# Side-chain changes in a nanobody against a helix-turn-helix regulator

The starting design was a 116-residue nanobody directed at a helix-turn-helix transcriptional regulator from Actinomycetes.

Target sequence: MIDGSCQTFVSDCQVRAAAELINHAWDPVVLSALRLGPTRRKELLMRIAGVSDKVLTQALQRLQARGLVVKVSSTDQASGRAGVVYQLSMLGESFANGPLAQLAQWAADNQDELVGPSATS

Starting binder: QVQLVESGGGLVQPGGRLRLSCAASGFTEPISYVQWYRQSPGTERELVAAINLNYDTTDYGDSVKGRFTISRDNAKTTVYLEMNSLKPEDTATYYCSAVDKRTLYWGRGTQVTVSS

In silico complex, binder last:
């Protein structure tokens, strides 16, 4: 007997936990942009059309707090200055290349039905 | 000692092809990403192509998509950039970068010149 289990209909804790990783609209966009590997914050800001500086900061903070994004040191620049880049963690890579990619593929496969009108006939 | 050595650059006519190599040595931990950047005098470095060595996923900058291909050898110690349909605008110094768990490292670059 399993009462209160996350295996029941509306209380599936695993589904809710996964959905919360992308609850904010910009978070999956930042994850997708980081599939290109280590990226400077300025480059992310330019690469992600429409994101504001503040919104990008908040997205990076949430993603770091959830263990999906990490900071990495970058050296050997022309100036020799140390820098910071962002990249996906191992968990972030598994999410971005697995479930997130599958969501995108599912949407592409079903786009005719998703954009079609609701029919009563 | 960690080293990234680019090779394969040179002079080529428009429409030609080149294959760049990035040889990695001295890494004590697995490399996760390799990226190719390029830079022309007076400009900022531009990301050209990237490969995730754990998933073998690739992506490209808009200006080279469809013309350039990034790949790697089976041992994951050399990453290639095959450049087809080269244009004068592709003239630049090409750098590879590689990251382990802690640090993003850069090579010294190889020159590619596309002119008639």
């Amino acid at each position: 007997m399993i009462d209160g289990s996350c295996q029941t209909f509306v209380s599936d804790c695993q589904v809710r936990a996964a959905a919360e990783l992308i609850n904010h609209a910009w978070d999956p966009v930042v994850l997708s942009a980081l599939r290109l590997g280590p990226t400077r914050r300025k480059e992310l800001l330019m690469r992600i059309a429409g994101v504001s500086d503040k919104v990008l900061t908040q997205a990076l903070q949430r993603l770091q707090a959830r263990g999906l994004v990490v900071k990495v040191s970058s050296t050997d620049q022309a100036s020799g200055r140390a820098g910071v880049v962002y990249q996906l963690s191992m968990l972030g890579e598994s999410f971005a290349n697995g479930p997130l990619a599958q969501l995108a593929q599912w949407a592409a496969d079903n786009q005719d039905e998703l954009v079609g009108p609701s029919a009563t006939s | 000692q960690v080293q990234l050595v680019e090779s394969g650059g040179g002079l080529v006519q428009p429409g030609g092809r080149l294959r760049l190599s990035c040889a990695a040595s001295g890494f004590t931990e697995p490399i996760s990403y390799v990226q190719w950047y390029r830079q022309s005098p007076g400009t900022e470095r531009e990301l050209v192509a990237a490969i995730n060595l754990n998933y073998d996923t690739t992506d490209y900058g808009d200006s080279v998509k469809g013309r350039f291909t990034i790949s790697r050898d089976n041992a994951k110690t050399t990453v290639y950039l095959e450049m087809n349909s080269l244009k004068p605008e592709d003239t630049a110094t090409y750098y590879c970068s590689a990251v382990d768990k802690r640090t993003l490292y850069w090579g010294r670059g190889t020159q590619v010149t596309v002119s008639s």

All structures and binding effects described here were computed, not measured in a laboratory. Numbering is sequential along each chain and follows no antibody scheme.

The binder sat over the target's Leu36, Gly37 and Pro38, where a helix gives way to a loop. Binder Tyr33 and Gln35 in CDR1 met this stretch directly. CDR2 reached target Glu93 and Asn97 on another helix, while CDR3 ran beside the target strand containing Ser73. In the binder's framework, Tyr37 hydrogen-bonded to target Glu43, and Glu44 formed a salt bridge with target Lys42. Each binder mutant was made from, and compared with, the best design so far, termed the incumbent.

## The CDR2 edge and the central target loop

The first mutant carried Asn54→Phe, at a CDR2 residue that only grazed target Glu93. Introducing it left predicted affinity about the same, and the incumbent was retained. The phenylalanine also only grazed Glu93, so its ring probably found little surface to bury.

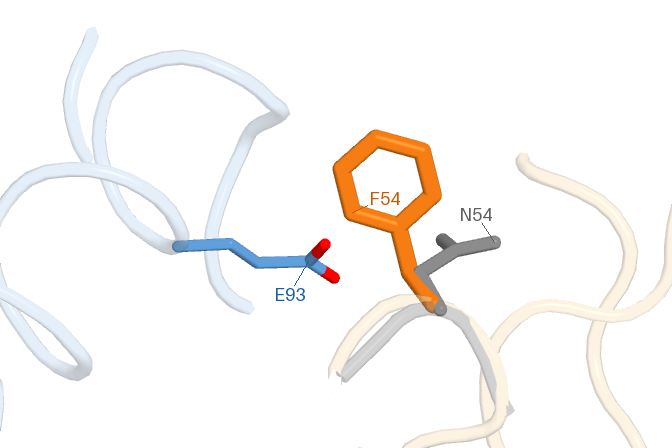
Asn54→Phe is shown near target Glu93, with the old side chain in gray, the new one in orange and target residues in blue. Dashes in these pictures mark polar contacts in a single prediction; the discussion ignores those that don't recur across predictions.

Tyr55→Gln/Arg102→Gln replaced a ring lying against target Glu93 and Asn97 and a CDR3 residue bonded backbone to backbone with target Ser73. The modelled complex seemed about as tightly bound, and the pair was not kept. Gln55 touched only Asn97, and the backbone bond survived. Binder Tyr33 lost its hydrogen bond to Glu93, perhaps offset by new packing on target Pro38 and Val72.

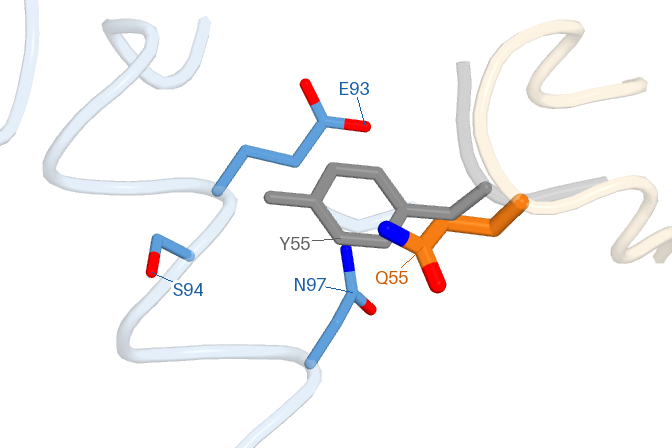
Tyr55→Gln is shown with target Glu93, Ser94 and Asn97.

Gln35→Tyr/Asp59→Asn altered a glutamine that hydrogen-bonded to the target backbone at Leu36 and Pro38, and an aspartate resting on Leu36. In silico, the pair lowered affinity sharply and was discarded. No reliable binding pose emerged. A bulky ring probably could not reproduce the glutamine's bonds, although neither change was tested alone.

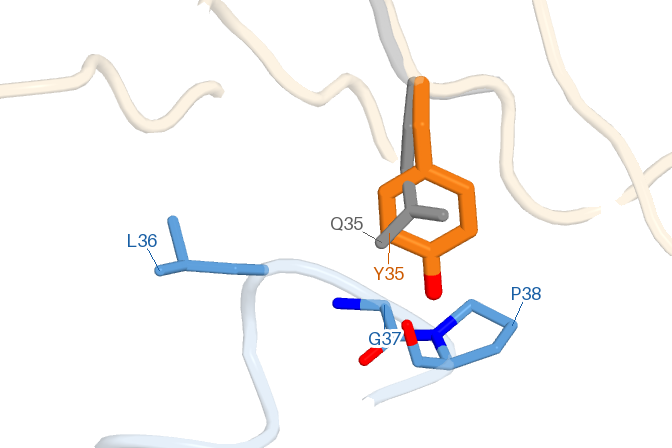
Gln35→Tyr is laid onto the earlier design's pose, beside target Leu36, Gly37 and Pro38.

Ser32→Ala/Arg102→Tyr combined a CDR1 site lacking any persistent contact with the backbone partner of target Ser73. Introducing both left computed affinity essentially unchanged, so the incumbent stood. Ala32 made no lasting contact either, and Tyr102 kept the bond, which requires no particular side chain.

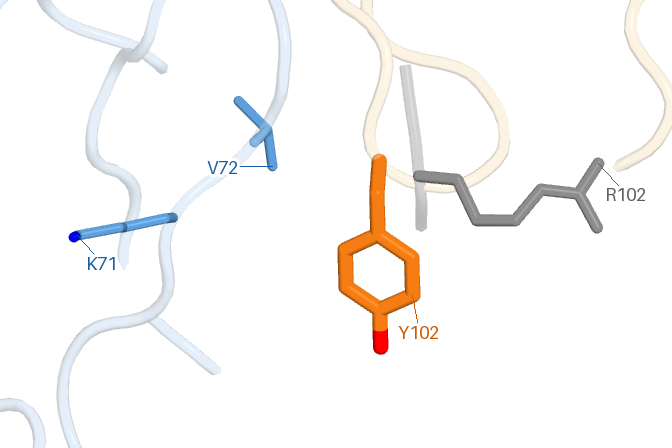
Arg102→Tyr is shown with target Lys71 and Val72.

Asn52→His changed a CDR2 residue that lightly brushed target Glu93 and Asn97. With histidine, the modelled complex seemed more loosely bound, and the change was dropped. The same faint contacts remained, leaving the loss unexplained.

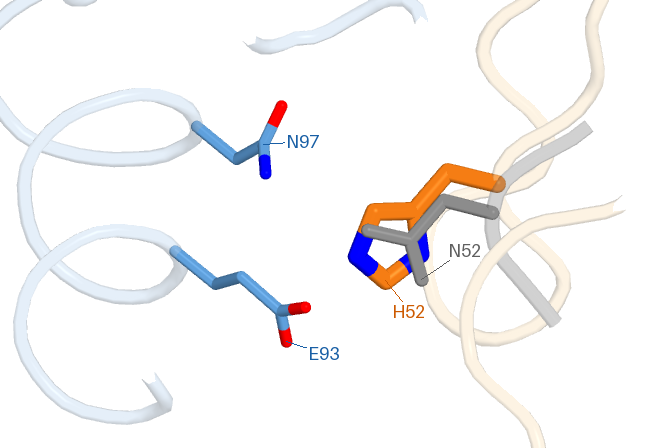
Asn52→His is shown with target Glu93 and Asn97.

## CDR3 along the target strand, with sites in CDR1 and CDR2

Lys101→Met/Arg102→Asn changed CDR3 neighbours, the first skimming target Val72 and the second bonded to the backbone of target Ser73. In silico, the pair raised affinity, and this mutant became the incumbent. Met101 lightly touched target Val72 and Gln87, while Asn102 preserved the bond. Removing positive charge may have helped, but the contacts offered no clear explanation, and neither change could be credited alone.

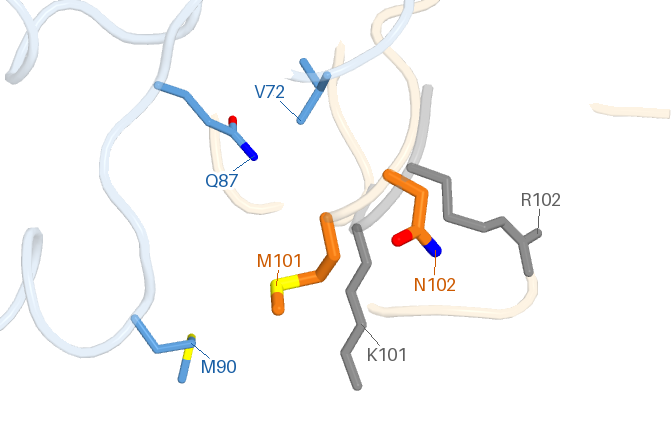
Lys101→Met/Arg102→Asn is shown with target Val72, Gln87 and Met90.

Tyr55→Lys/Asn102→Phe replaced the ring on target Glu93 and Asn97 along with the partner of target Ser73. Introducing the pair greatly decreased predicted affinity, and it was rejected. The binder could not be placed with confidence. Both positions had tolerated other residues, so the cause was unclear, but a positive charge near Glu93 was evidently no guarantee of a gain.

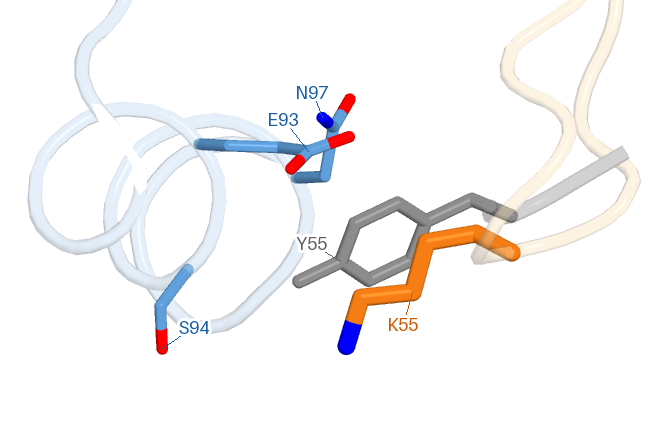
Tyr55→Lys is shown with target Glu93, Ser94 and Asn97.

Tyr33→Trp/Leu104→Phe enlarged two binder residues. Tyr33 had covered target Leu36 through Pro38 and hydrogen-bonded to Glu93, while Leu104 had rested on target Pro38, Ser74 and Val85. The modelled complex seemed more loosely bound, and the incumbent stayed. Trp33 lost Glu93, and Phe104 kept its packing but exchanged a backbone bond to target Ser73 for one to Gln77. The binder shifted, gaining contacts that included a bond from its Asn52 to Glu93, but losing others, including the salt bridge from its Arg45 to target Asp76. Added bulk at either site may have displaced it.

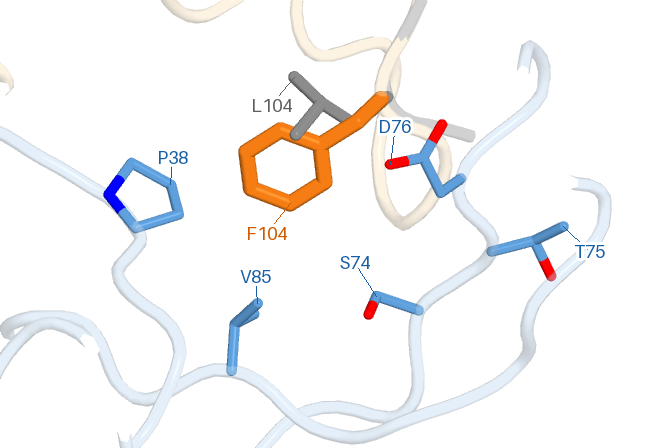
Leu104→Phe is shown with target Pro38, Ser74, Thr75, Asp76 and Val85, with the old binder laid onto the new pose.

Gln35→Met/Asn102→Trp changed the residues bonded to the target backbone at Leu36 and Pro38, and at Ser73, respectively. In silico, affinity fell steeply, and the mutant was set aside. Its pose was unresolved. Methionine approximates glutamine in size but lacks the amide, which suggested that those hydrogen bonds mattered, though Trp102 may have contributed.

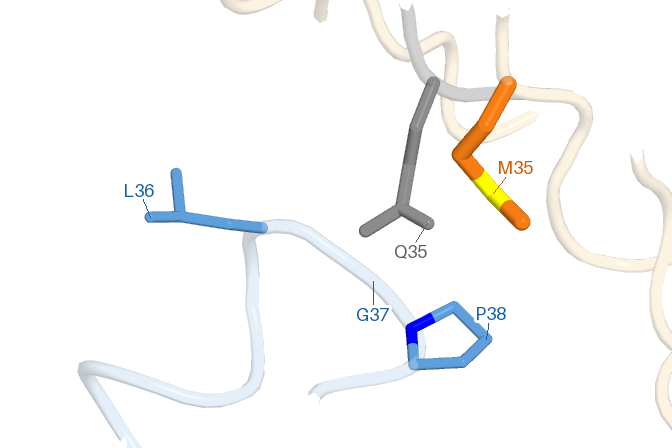
Gln35→Met is shown with target Leu36, Gly37 and Pro38.

Asn102→Ser/Leu104→Ile altered both backbone partners of target Ser73, including the leucine seated on target Pro38, Ser74 and Val85. Introducing them markedly decreased predicted affinity, and neither was kept. No dependable pose was found. Isoleucine branches nearer the backbone and may have fitted poorly, but its effect could not be separated from the serine's.

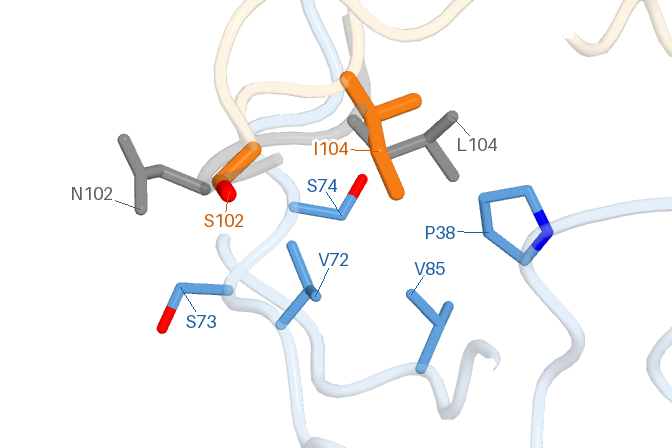
Asn102→Ser/Leu104→Ile is shown with target Pro38, Val72, Ser73, Ser74 and Val85.

## The target helices and the surface around Pro38

Thr57→Tyr/Asn102→Gly changed a CDR2 residue in marginal contact with target Asn97, together with the partner of target Ser73. The modelled complex seemed more tightly bound, and both changes entered the incumbent. Tyr57 lay against target Arg35 and Leu36, Gly102 kept the backbone bond, and binder Val99 gained contact with target Val72. The ring plausibly covered helix surface beyond threonine's reach, although glycine may also have helped CDR3 settle.

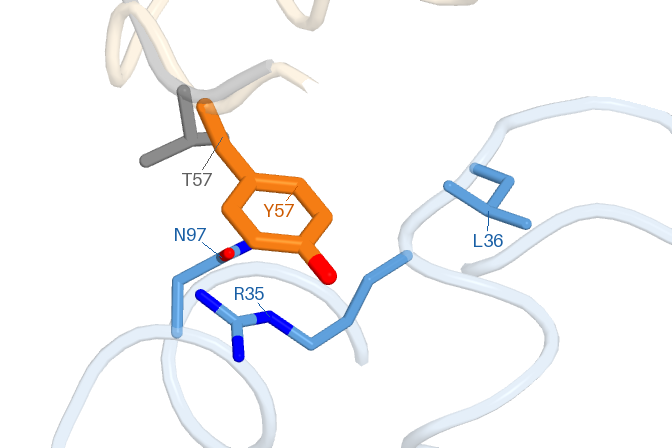
Thr57→Tyr is shown with target Arg35, Leu36 and Asn97.

Tyr57→Ile/Leu104→Asn replaced that ring and the leucine on target Pro38, Ser74 and Val85. In silico, the pair lowered affinity substantially and was not adopted. Ile57 still touched target Arg35 and Leu36, whereas Asn104 lost Pro38 and Val85. Packing on target Glu43 and Val72 also disappeared. A polar amide probably suited the nonpolar patch poorly, though losing the ring could also have mattered.

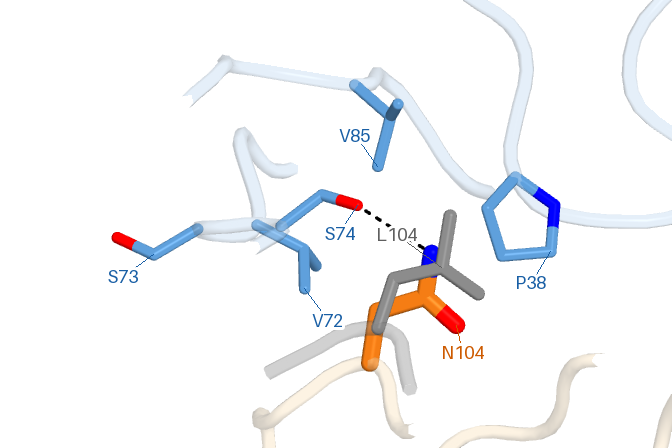
Leu104→Asn is shown with target Pro38, Val72, Ser73, Ser74 and Val85.

Tyr33→Asn shortened a side chain that spanned target Leu36, Gly37, Pro38, Gln87 and Glu93. Introducing it increased predicted affinity, giving a new incumbent. Asn33 packed only against Gly37 but still hydrogen-bonded to Glu93. The smaller residue may have made that bond with less crowding, although the contacts alone did not account for the gain.

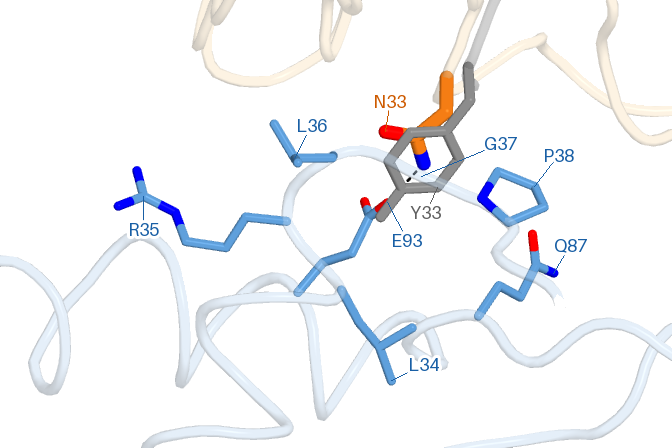
Tyr33→Asn is shown with target Leu34 through Pro38, Gln87 and Glu93.

Asn54→His/Leu104→Arg changed the residue at the fringe of target Glu93 and the leucine on target Pro38, Ser74 and Val85. The modelled complex seemed far more loosely bound, and the incumbent held. His54 made no stable contact, and Arg104 gave up the leucine's packing, bonding instead to the target backbone at Pro38, Thr75 and Gln77. The binder moved, gaining contacts at target Arg35 and Leu36, while its Asn33 and Gln35 lost their bonds to Glu93 and Pro38. A long, charged side chain on the nonpolar patch was a likely, though unisolated, cause.

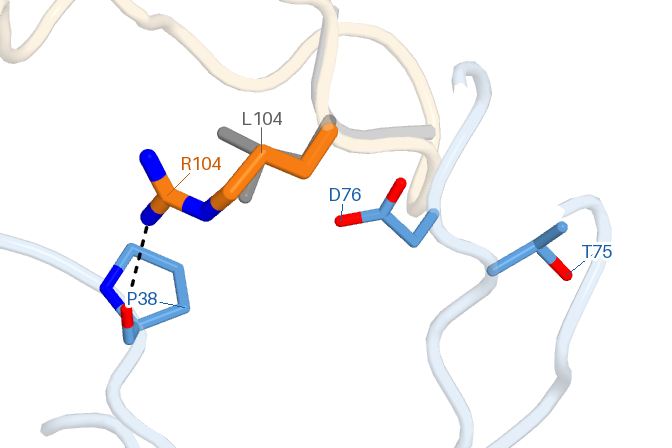
Leu104→Arg is shown with target Pro38, Thr75 and Asp76, with the old binder laid onto the new pose.

Asn33→Asp put a charge on the residue that touched target Gly37 and bonded to target Glu93. In silico, affinity hardly altered, and asparagine was retained. Asp33 lay against target Gly37 and Pro38, with its negative charge near that of Glu93. New hydrogen bonds, from binder Asn54 to Glu93 and from the backbone of binder Trp106 to target Gln77, may have balanced the repulsion.

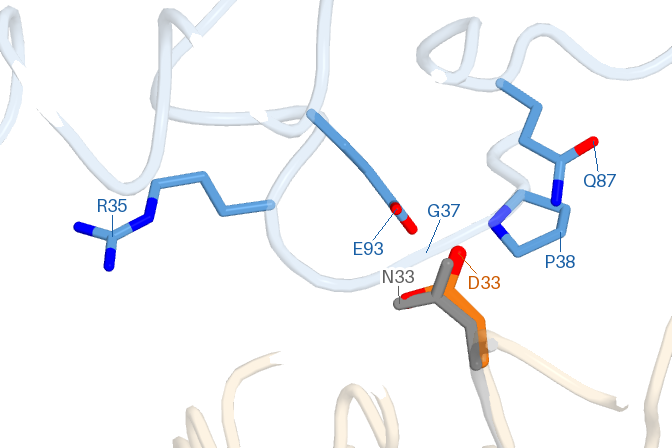
Asn33→Asp is shown with target Arg35, Gly37, Pro38, Gln87 and Glu93.

Tyr57→Gln replaced the ring resting on target Arg35. Introducing it greatly decreased predicted affinity, and tyrosine stayed. Gln57 hydrogen-bonded to Arg35, and binder Leu47 lost contact with target Leu36. The new bond apparently could not substitute for a broad aromatic surface against the arginine.

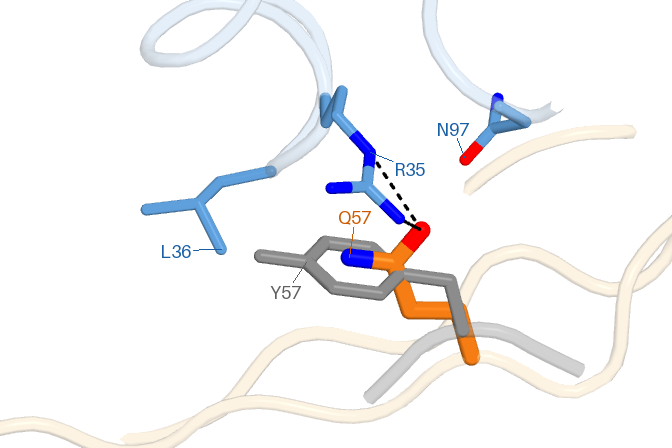
Tyr57→Gln is shown with target Arg35, Leu36 and Asn97.

## The interface as a whole

The best design carried Tyr33→Asn/Thr57→Tyr/Lys101→Met/Arg102→Gly. It was predicted to bind far better than the starting design, and its interface was modelled with confidence.

Final binder: QVQLVESGGGLVQPGGRLRLSCAASGFTEPISNVQWYRQSPGTERELVAAINLNYDYTDYGDSVKGRFTISRDNAKTTVYLEMNSLKPEDTATYYCSAVDMGTLYWGRGTQVTVSS

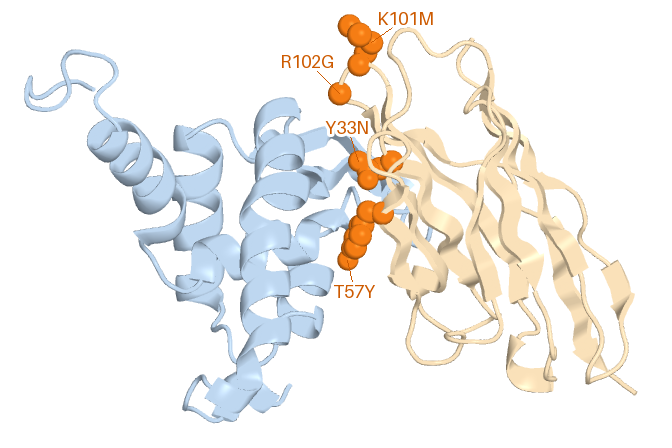
The final complex is shown with the target in pale blue, the binder in pale orange and side chains that differ from the start as orange spheres.

The predictions favored a binder anchored around target Leu36 through Pro38. Binder Gln35 supplied an amide for the target backbone, and binder Leu104 supplied a nonpolar side chain for target Pro38 and Val85. Every mutant altering either fared worse, although each carried a second change. At binder position 33, a small polar residue was preferred to tyrosine, with asparagine bonding to target Glu93 and aspartate doing about as well. Position 57 favored tyrosine against target Arg35. Around these, binder Tyr55 lay on target Glu93 and Asn97, and framework Tyr37 and Glu44 paired with target Glu43 and Lys42.

Binder position 102 acted through its backbone, so glycine sufficed, and the move to uncharged residues at 101 and 102 was favored as a pair. The predictions argued against histidine at 52 and glutamine at 57. With less certainty, they also disfavored tryptophan at 33, lysine at 55, loss of the amide at 35, and aromatic, beta-branched, polar or charged replacements at 104.